Target, the large ribosomal subunit protein eL20 from Nanoarchaeota: MEVKIYRVTGRINKVKIVHASKRKEGVITKRKIIYNFSKEVLGLNEKEVKERILSLFGSVYKVKRNNISIQEIKEIKNEDVTDQKLRKFLEMLKNGQL

Starting binder, a nanobody numbered sequentially along its chain: QVQLQESGGGSVQAGGSLTLSCAASGYGYSILAMGWFRQAPGKENEGVAAIIISTGATTYADSVKGRFTISRDNAKDTVYLRMNSLKPEDTAIYYCASLSVSRRTGELSAYWGQGTQVTVSS

Co-folded model of the target and the binder:
């Protein structure tokens, strides 16, 4: 019912194709690259938030869901927001009882 | 993403008036609130005024209450800050800001413009 702020943290495994450059025909070598992420998201509950984040990374990073590892979904308060611009705006609204 | 364009800044003598405007553009986002921040030389950035888009509710810093009015033109996605009875201490760079949510993901973000200078001389 009430919309809340969630912090979602996790990792994305992405495979990068790297050529071994010593041969004319090329040898395809794969490297695993791990991206850590943290996002603040409005949502009704953890299940809704989890599904939206998985859908986001599928469309933006072109990764399958089994390459996305959600580490934590946590309801947070305004003072816990790490992005300074976002925190300042939220604090202004709170101080104005909005 | 949301882009914000401020205008209306300039120089004015104390006791004068200015109106700042901020046009928001971008798609895929819902704007929940808009507001103004200011930064004077050597001082911390402070909130000046904000308006909740859905309700029209407003808030103001104590230092500007009664002198500044924030308003919104729903037809143009534009907010205004009318500044009356200006004082030299109102001299600052004024930043328009939006509190926005992605319609696709629910990601909550704040966007700030590049700022517009307001100078109040005695």
């Amino acid at each position: 019912m009430e919309v809340k702020i969630y912090r979602v943290t996790g990792r994305i495994n992405k495979v990068k194709i790297v050529h071994a450059s010593k041969r004319k025909e090329g040898v395809i070598t794969k490297r695993k690259i791990i991206y850590n992420f943290s996002k603040e998201v409005l949502g009704l509950n953890e299940k809704e938030v989890k599904e939206r984040i998985l859908s986001l990374f599928g469309s933006v990073y072109k990764v399958k869901r089994n390459n996305i590892s959600i580490q934590e979904i946590k309801e947070i308060k305004n003072e816990d927001v790490t992005d300074q611009k976002l925190r300042k705006f939220l604090e202004m609204l709170k101080n104005g009882q909005l | 993403q949301v882009q914000l364009q401020e205008s209306g800044g300039g120089s004015v003598q104390a006791g004068g008036s200015l109106t700042l405007s901020c046009a928001a553009s971008g798609y895929g986002y819902s704007i929940l609130a808009m507001g103004w921040f200011r930064q004077a030389p050597g001082k911390e950035n402070e909130g000046v005024a904000a308006i909740i888009i859905s309700t029209g509710a407003t808030t103001y810093a104590d230092s500007v209450k009664g002198r500044f009015t924030i308003s919104r033109d729903n037809a143009k996605d534009t907010v205004y800050l009318r500044m009356n009875s200006l004082k030299p201490e109102d001299t600052a760079i004024y930043y328009c800001a939006s509190l926005s949510v992605s319609r696709r993901t629910g990601e909550l973000s704040a966007y700030w413009g590049q700022g517009t200078q307001v100078t109040v001389s005695s």

The structures and all effects on binding described here were computed predictions, and none was measured.

The site had a helical face, where the target's K85, L86, K88, F89, L90, M92 and L93 led into a tail ending at L98. The binder's A33, F37, A97 and L99 gathered around F89, while its CDR2 loop lay by M92 and the tail. The long CDR3 loop reached a neighbouring strand, the target's K39 to L42, and another helix bearing R52 and L56.

The binder carrying I52W/V101I was predicted to underperform the starting design. Its I52, in CDR2, had rested on the target's L93 and L98, and its V101, in CDR3, on L42. The variant could not be placed reliably. Both changes added bulk, so crowding at either position was plausible, and the starting design was kept.

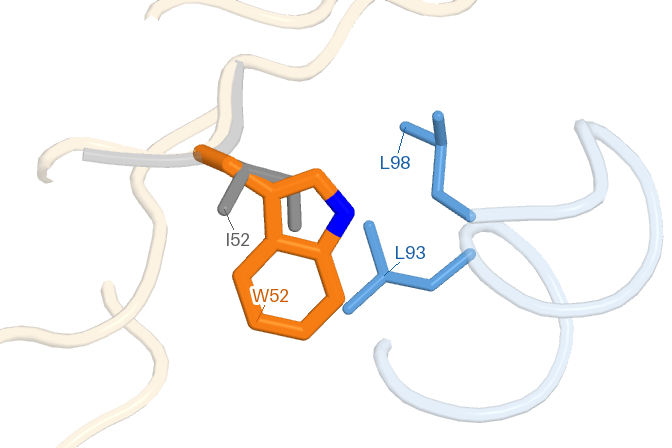
I52W near the target's L93 and L98, overlaid on the earlier pose, with the old side chain gray, the new one orange and target residues blue. In every panel, a dashed line is a polar contact in that particular model; the text goes by what most predictions agree on, which may be fewer bonds.

Round two tried S102Y/R104P/T105S in CDR3, and predicted binding rose. R104 had hydrogen-bonded to the target's S59, whereas proline only grazed the target's R52 and L56. S105 kept the backbone hydrogen bond to R52 but lost threonine's packing on L56, and position 102 had no stable contact before or after. Proline may have helped by stiffening the loop, though no change was isolated. All three were carried forward.

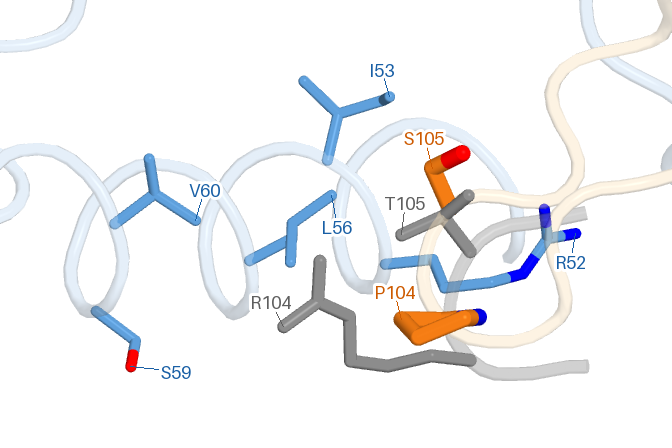
T105S and R104P beside the target's R52, L56, S59 and V60.

With L32E/A97S, the binder was predicted to hold the target far less firmly than the best design so far. L32, in CDR1, had lain against the target's L98, a contact glutamate gave up. At the base of CDR3, S97 still met the target's F89, as alanine had. A charge and a hydroxyl probably suited these greasy surroundings poorly, and both were discarded.

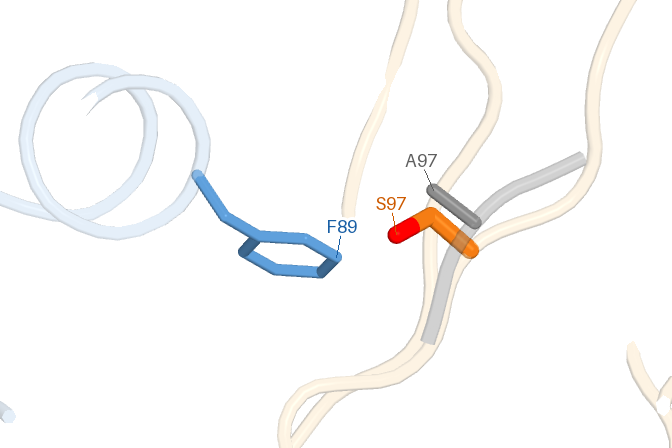
A97S next to the target's F89.

L32V/A50L/I52L was expected to leave the target more weakly held, and was not adopted. The shorter V32 no longer reached the target's L98. In CDR2, L50 extended alanine's contact with M92 to F89 and L93, while position 52 shifted from the target's G96 and Q97 to L98. The binder's F37 lost M92 and its L99 lost L98, so the new packing may have come at the neighbours' expense.

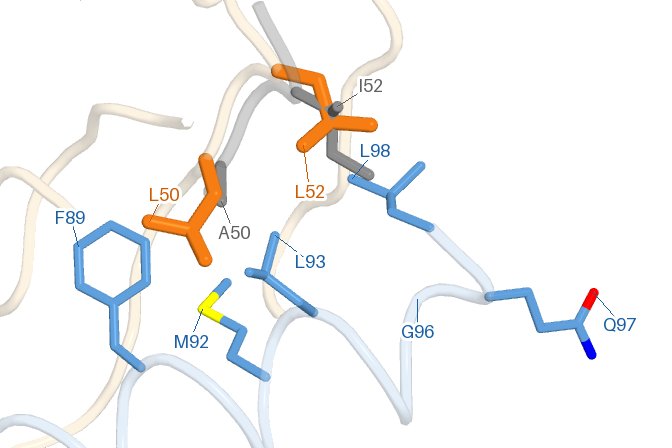
A50L and I52L among the target's F89, M92, L93 and L98.

When A33V/G35M was applied, modelled binding weakened sharply, and the pair was rejected. The binder's A33 had sat against the target's F89, with G35 just brushing it. No dependable pose emerged afterwards. Small residues can form the floor of a hollow for an aromatic ring, and larger ones may have filled that space.

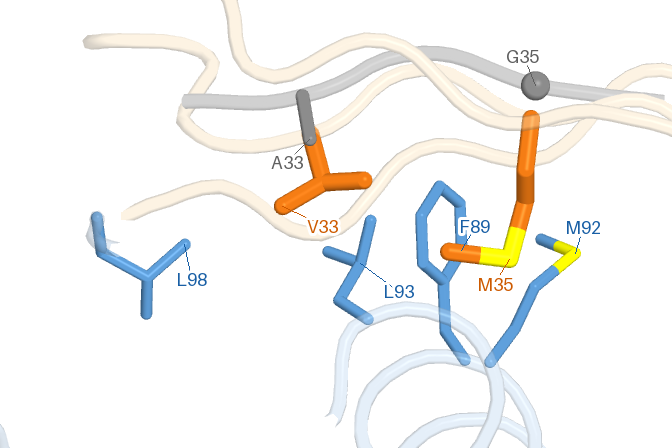
G35M and A33V near the target's F89, M92 and L93, overlaid on the earlier pose.

As a result of S54Y/L99K, much predicted affinity was lost, and neither change was kept. S54, in CDR2, had only skimmed the target's L98, but L99, in CDR3, had nestled against F89, L90 and L98. The variant's placement was uncertain. Burying a charge is costly, which made lysine the likelier cause, although tyrosine could have contributed.

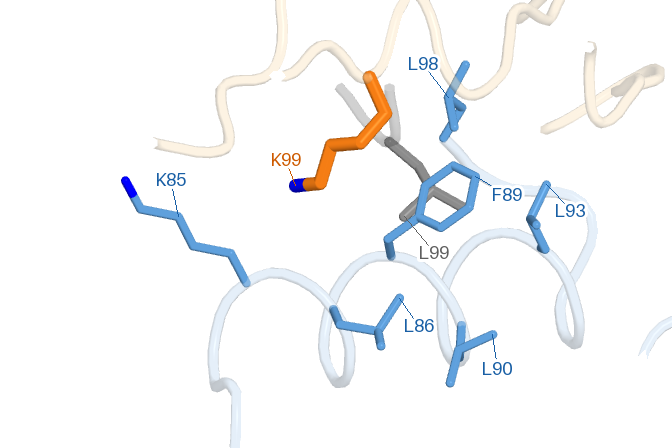
L99K near the target's F89, L90, L93 and L98.

The binder carrying S54K/T55S was predicted to outperform the best design so far, and it took that place. In CDR2, position 54 gave up its faint touch on the target's L98, and position 55 made no lasting contact with either side chain. The nearby binder residue I52 regained the target's L93. That suggested a small shift of the loop, but the contacts did not really explain the gain.

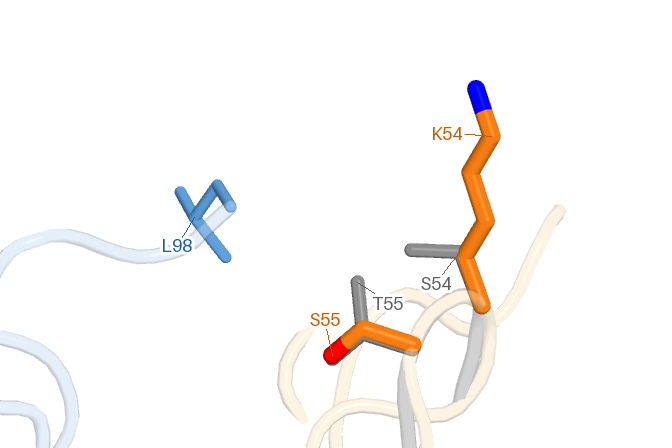
S54K and T55S with the target's L98.

Round eight tried S55T/P104R/S105T, and predicted binding dropped steeply. Each change restored a starting residue. Position 55 stayed clear of the target. R104 traded proline's light contacts for the old hydrogen bond to the target's S59, and T105 added a backbone bond to the target's R52 while staying on L56. However, the binder's L108 lost the target's L90. The added bonds perhaps failed to repay a looser loop, and the variant was set aside.

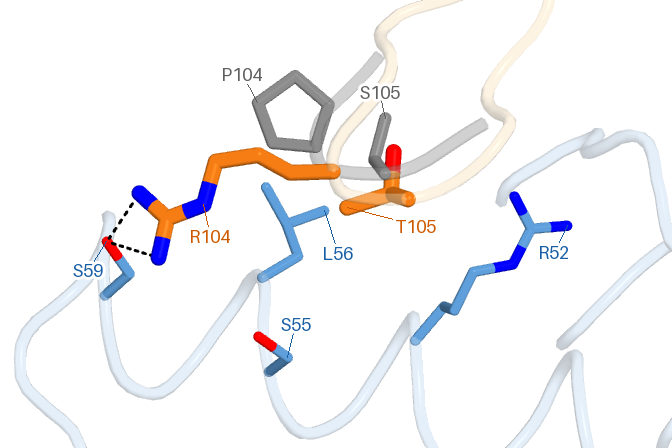
S105T and P104R beside the target's R52, L56 and S59.

With S30E/I52T, the binder was predicted to hold the target about as firmly, so the best design so far stood. Position 30, in CDR1, had no stable contact as serine or glutamate. I52 had leaned on the target's L93 and Q97, while the smaller, more polar threonine scarcely reached L93. This packing at the rim seemed to contribute little.

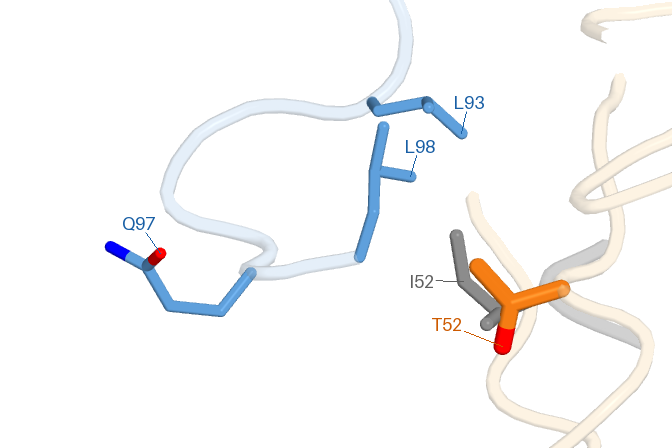
I52T near the target's L93, Q97 and L98.

K54S/P104L was expected to leave the target held about equally tightly, and was not adopted. Position 54 remained without a steady partner. Where proline had grazed the target's R52 and L56, leucine settled onto L56 and V60, and the binder's R103 gained a backbone hydrogen bond to R52. Leucine's nonpolar packing may have made up for proline's stiffness.

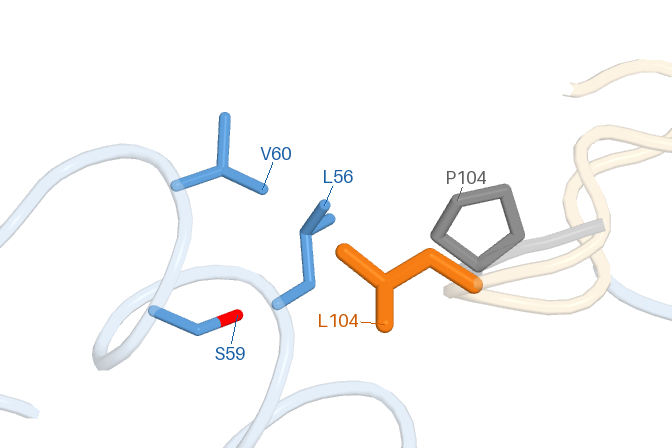
P104L beside the target's L56, S59 and V60.

When T59S/G106P was applied, modelled binding weakened greatly, and the pair was dropped. The binder's T59, in CDR2, had touched the target's M92, and its G106, in CDR3, had shared a backbone hydrogen bond with the target's L42. The variant had no trustworthy pose. Proline lacks an amide hydrogen and restricts the backbone, so it could have disrupted the strand pairing, though losing threonine's methyl group may also have mattered.

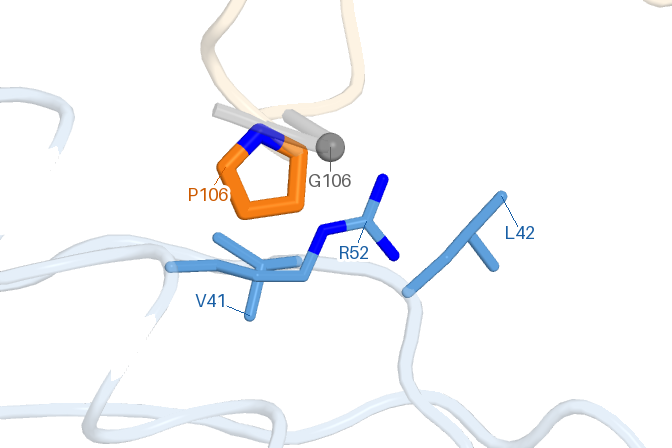
G106P next to the target's V41, L42 and R52.

As a result of S30R/G106S, predicted affinity was gained, and both changes were carried forward. Position 30 still had no steady contact. S106 preserved glycine's backbone bond to the target's L42, while also packing against that residue and hydrogen-bonding to the target's R52. Along the loop, Y102 now met the target's L56, R103 bonded through its backbone to R52, and P104 reached V60, although the binder's I52 lost L93. Serine appeared to tie CDR3 to strand and helix together.

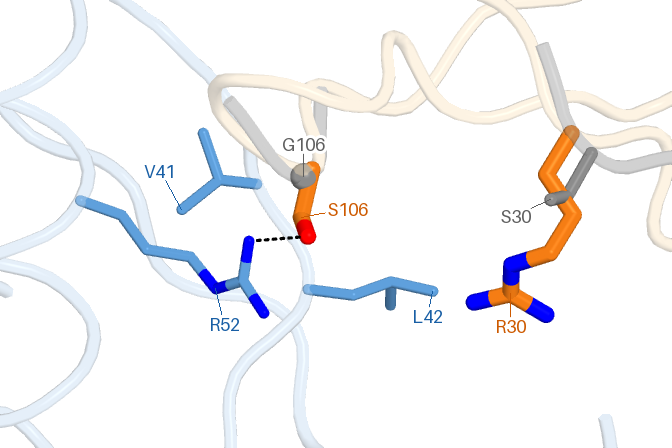
G106S and S30R, with the target's V41, L42 and R52.

The binder carrying R30K/I53S/S106G was predicted to underperform the best design so far, and was discarded. Its positions 30 and 53 had no lasting contacts before or after. Glycine kept the backbone bond to the target's L42 but lost serine's packing there and its bond to the target's R52. The recent contacts of the binder's Y102, R103 and P104 vanished too, suggesting that serine had been holding the loop in place.

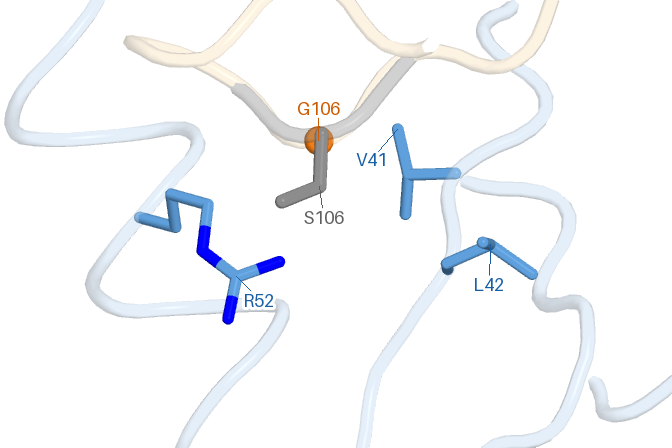
S106G beside the target's V41, L42 and R52.

Round fourteen tried R30E/S106G, and predicted binding fell, so neither change was kept. Position 30 again lacked a partner, and G106 retained only its backbone bond to the target's L42. The binder's V101, Y102 and R103 lost their contacts with the target's L42, L56 and R52 respectively, though S105 gained a backbone bond to R52. This pointed to serine again, but R30 had been replaced both times and could not be excluded.

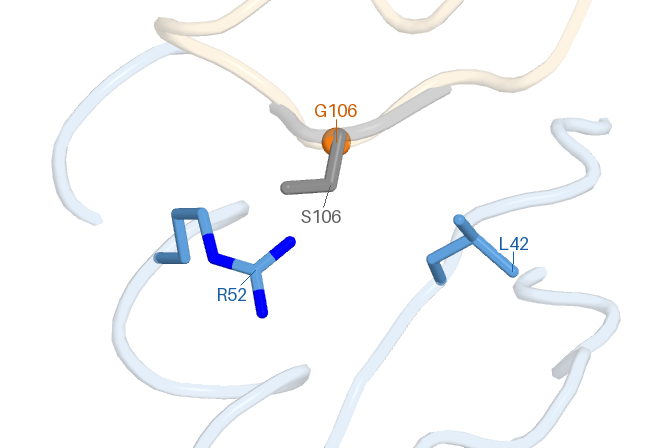
S106G with the target's L42 and R52.

With E107D/A110F in CDR3, the binder was predicted to hold the target much less firmly, and the pair was rejected. E107 had packed against the target's K39 and formed a salt bridge with it, while A110 had sat against the target's L86. No reliable pose was found. Aspartate may have been too short for the lysine, or phenylalanine too large for the space by the helix.

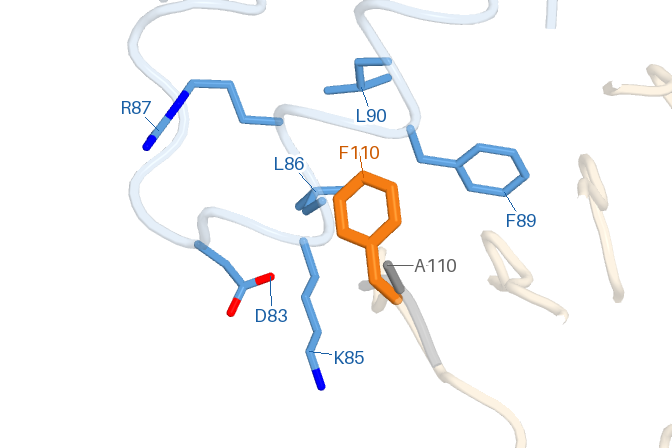
A110F near the target's K85, L86 and F89, overlaid on the earlier pose.

S98D/P104G/S106H, all in CDR3, was expected to leave the target far more weakly held, and was not adopted. S98 had brushed the target's F89, P104 had rested on V60, and S106 had linked the target's L42 and R52. The variant's position was too uncertain to read. A charge near the ring, a floppier loop and a bulky histidine by the strand were all possible causes.

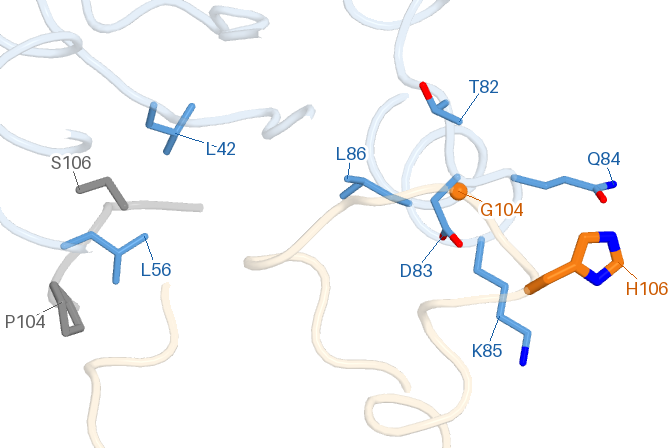
S106H and P104G, overlaid on the earlier pose, with the target's L42, L56 and T82 to L86.

When M34N/P104T was applied, modelled binding weakened severely, and both changes were discarded. Position 34, in CDR1, only skimmed the target's F89 with either residue. T104 gave up proline's packing on V60 and merely grazed the target's R52 and L56. The binder's F37 lost M92, although its A33 and I52 gained L93 and its E107 gained V41. Methionine at this position usually points into a nanobody's core, so asparagine may have unsettled the fold, while threonine may have suited the nonpolar helix patch poorly.

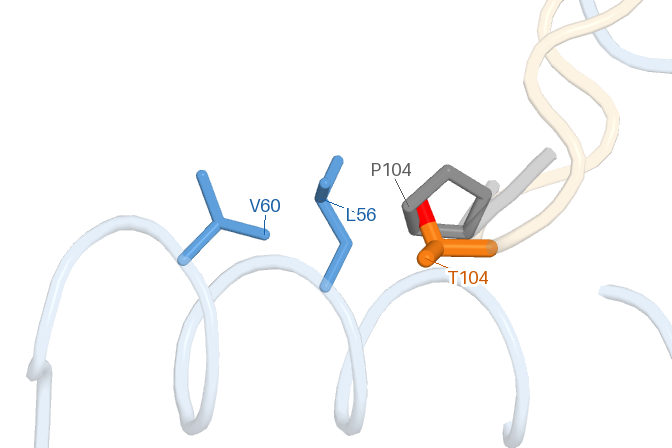
P104T beside the target's L56 and V60.

The best design overall came from round twelve and carried S30R/S54K/T55S/S102Y/R104P/T105S/G106S. It had a confidently modelled interface and was predicted to bind far better than the starting design.

Final binder: QVQLQESGGGSVQAGGSLTLSCAASGYGYRILAMGWFRQAPGKENEGVAAIIIKSGATTYADSVKGRFTISRDNAKDTVYLRMNSLKPEDTAIYYCASLSVYRPSSELSAYWGQGTQVTVSS

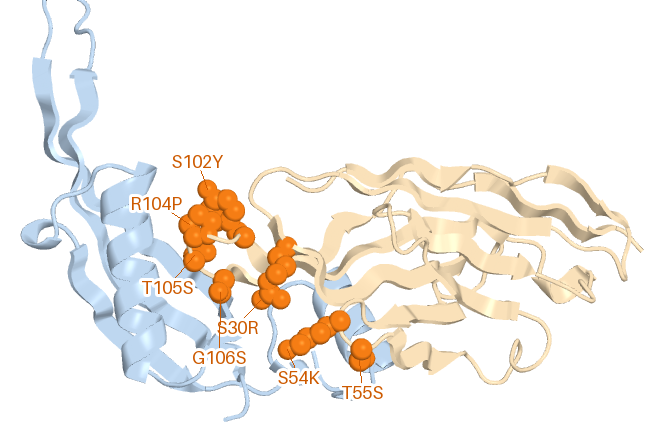
The whole final complex, with the target pale blue, the binder pale orange and the side chains that differ from the start as orange spheres.

The predictions favored a close, nonpolar fit around the target's F89, L90, M92 and L98, although every round combined changes and single-position preferences remained inferences. On the binder, this meant small residues at A33, G35, A50 and A97, leucines at 32 and 99, the aromatic F37, and methionine kept at 34. Added bulk or charge in this region accompanied predicted losses, while the rim at binder position 52 tolerated a smaller side chain.

Along the target's strand, the predictions favored a CDR3 that kept its backbone bonds to E40 and L42. The binder's L108 packed among the target's I5, L42, L86 and L90, a full-length glutamate at 107 reached K39, and a small A110 fitted against L86. Serine at 106 suited the gap between the target's L42 and R52, whereas variants with glycine there were predicted to bind less well, and those with proline or histidine far less well. Facing the target's L56 and V60, the favored loop had Y102, S105 and a nonpolar proline or leucine at 104, where arginine, glycine and threonine looked best avoided.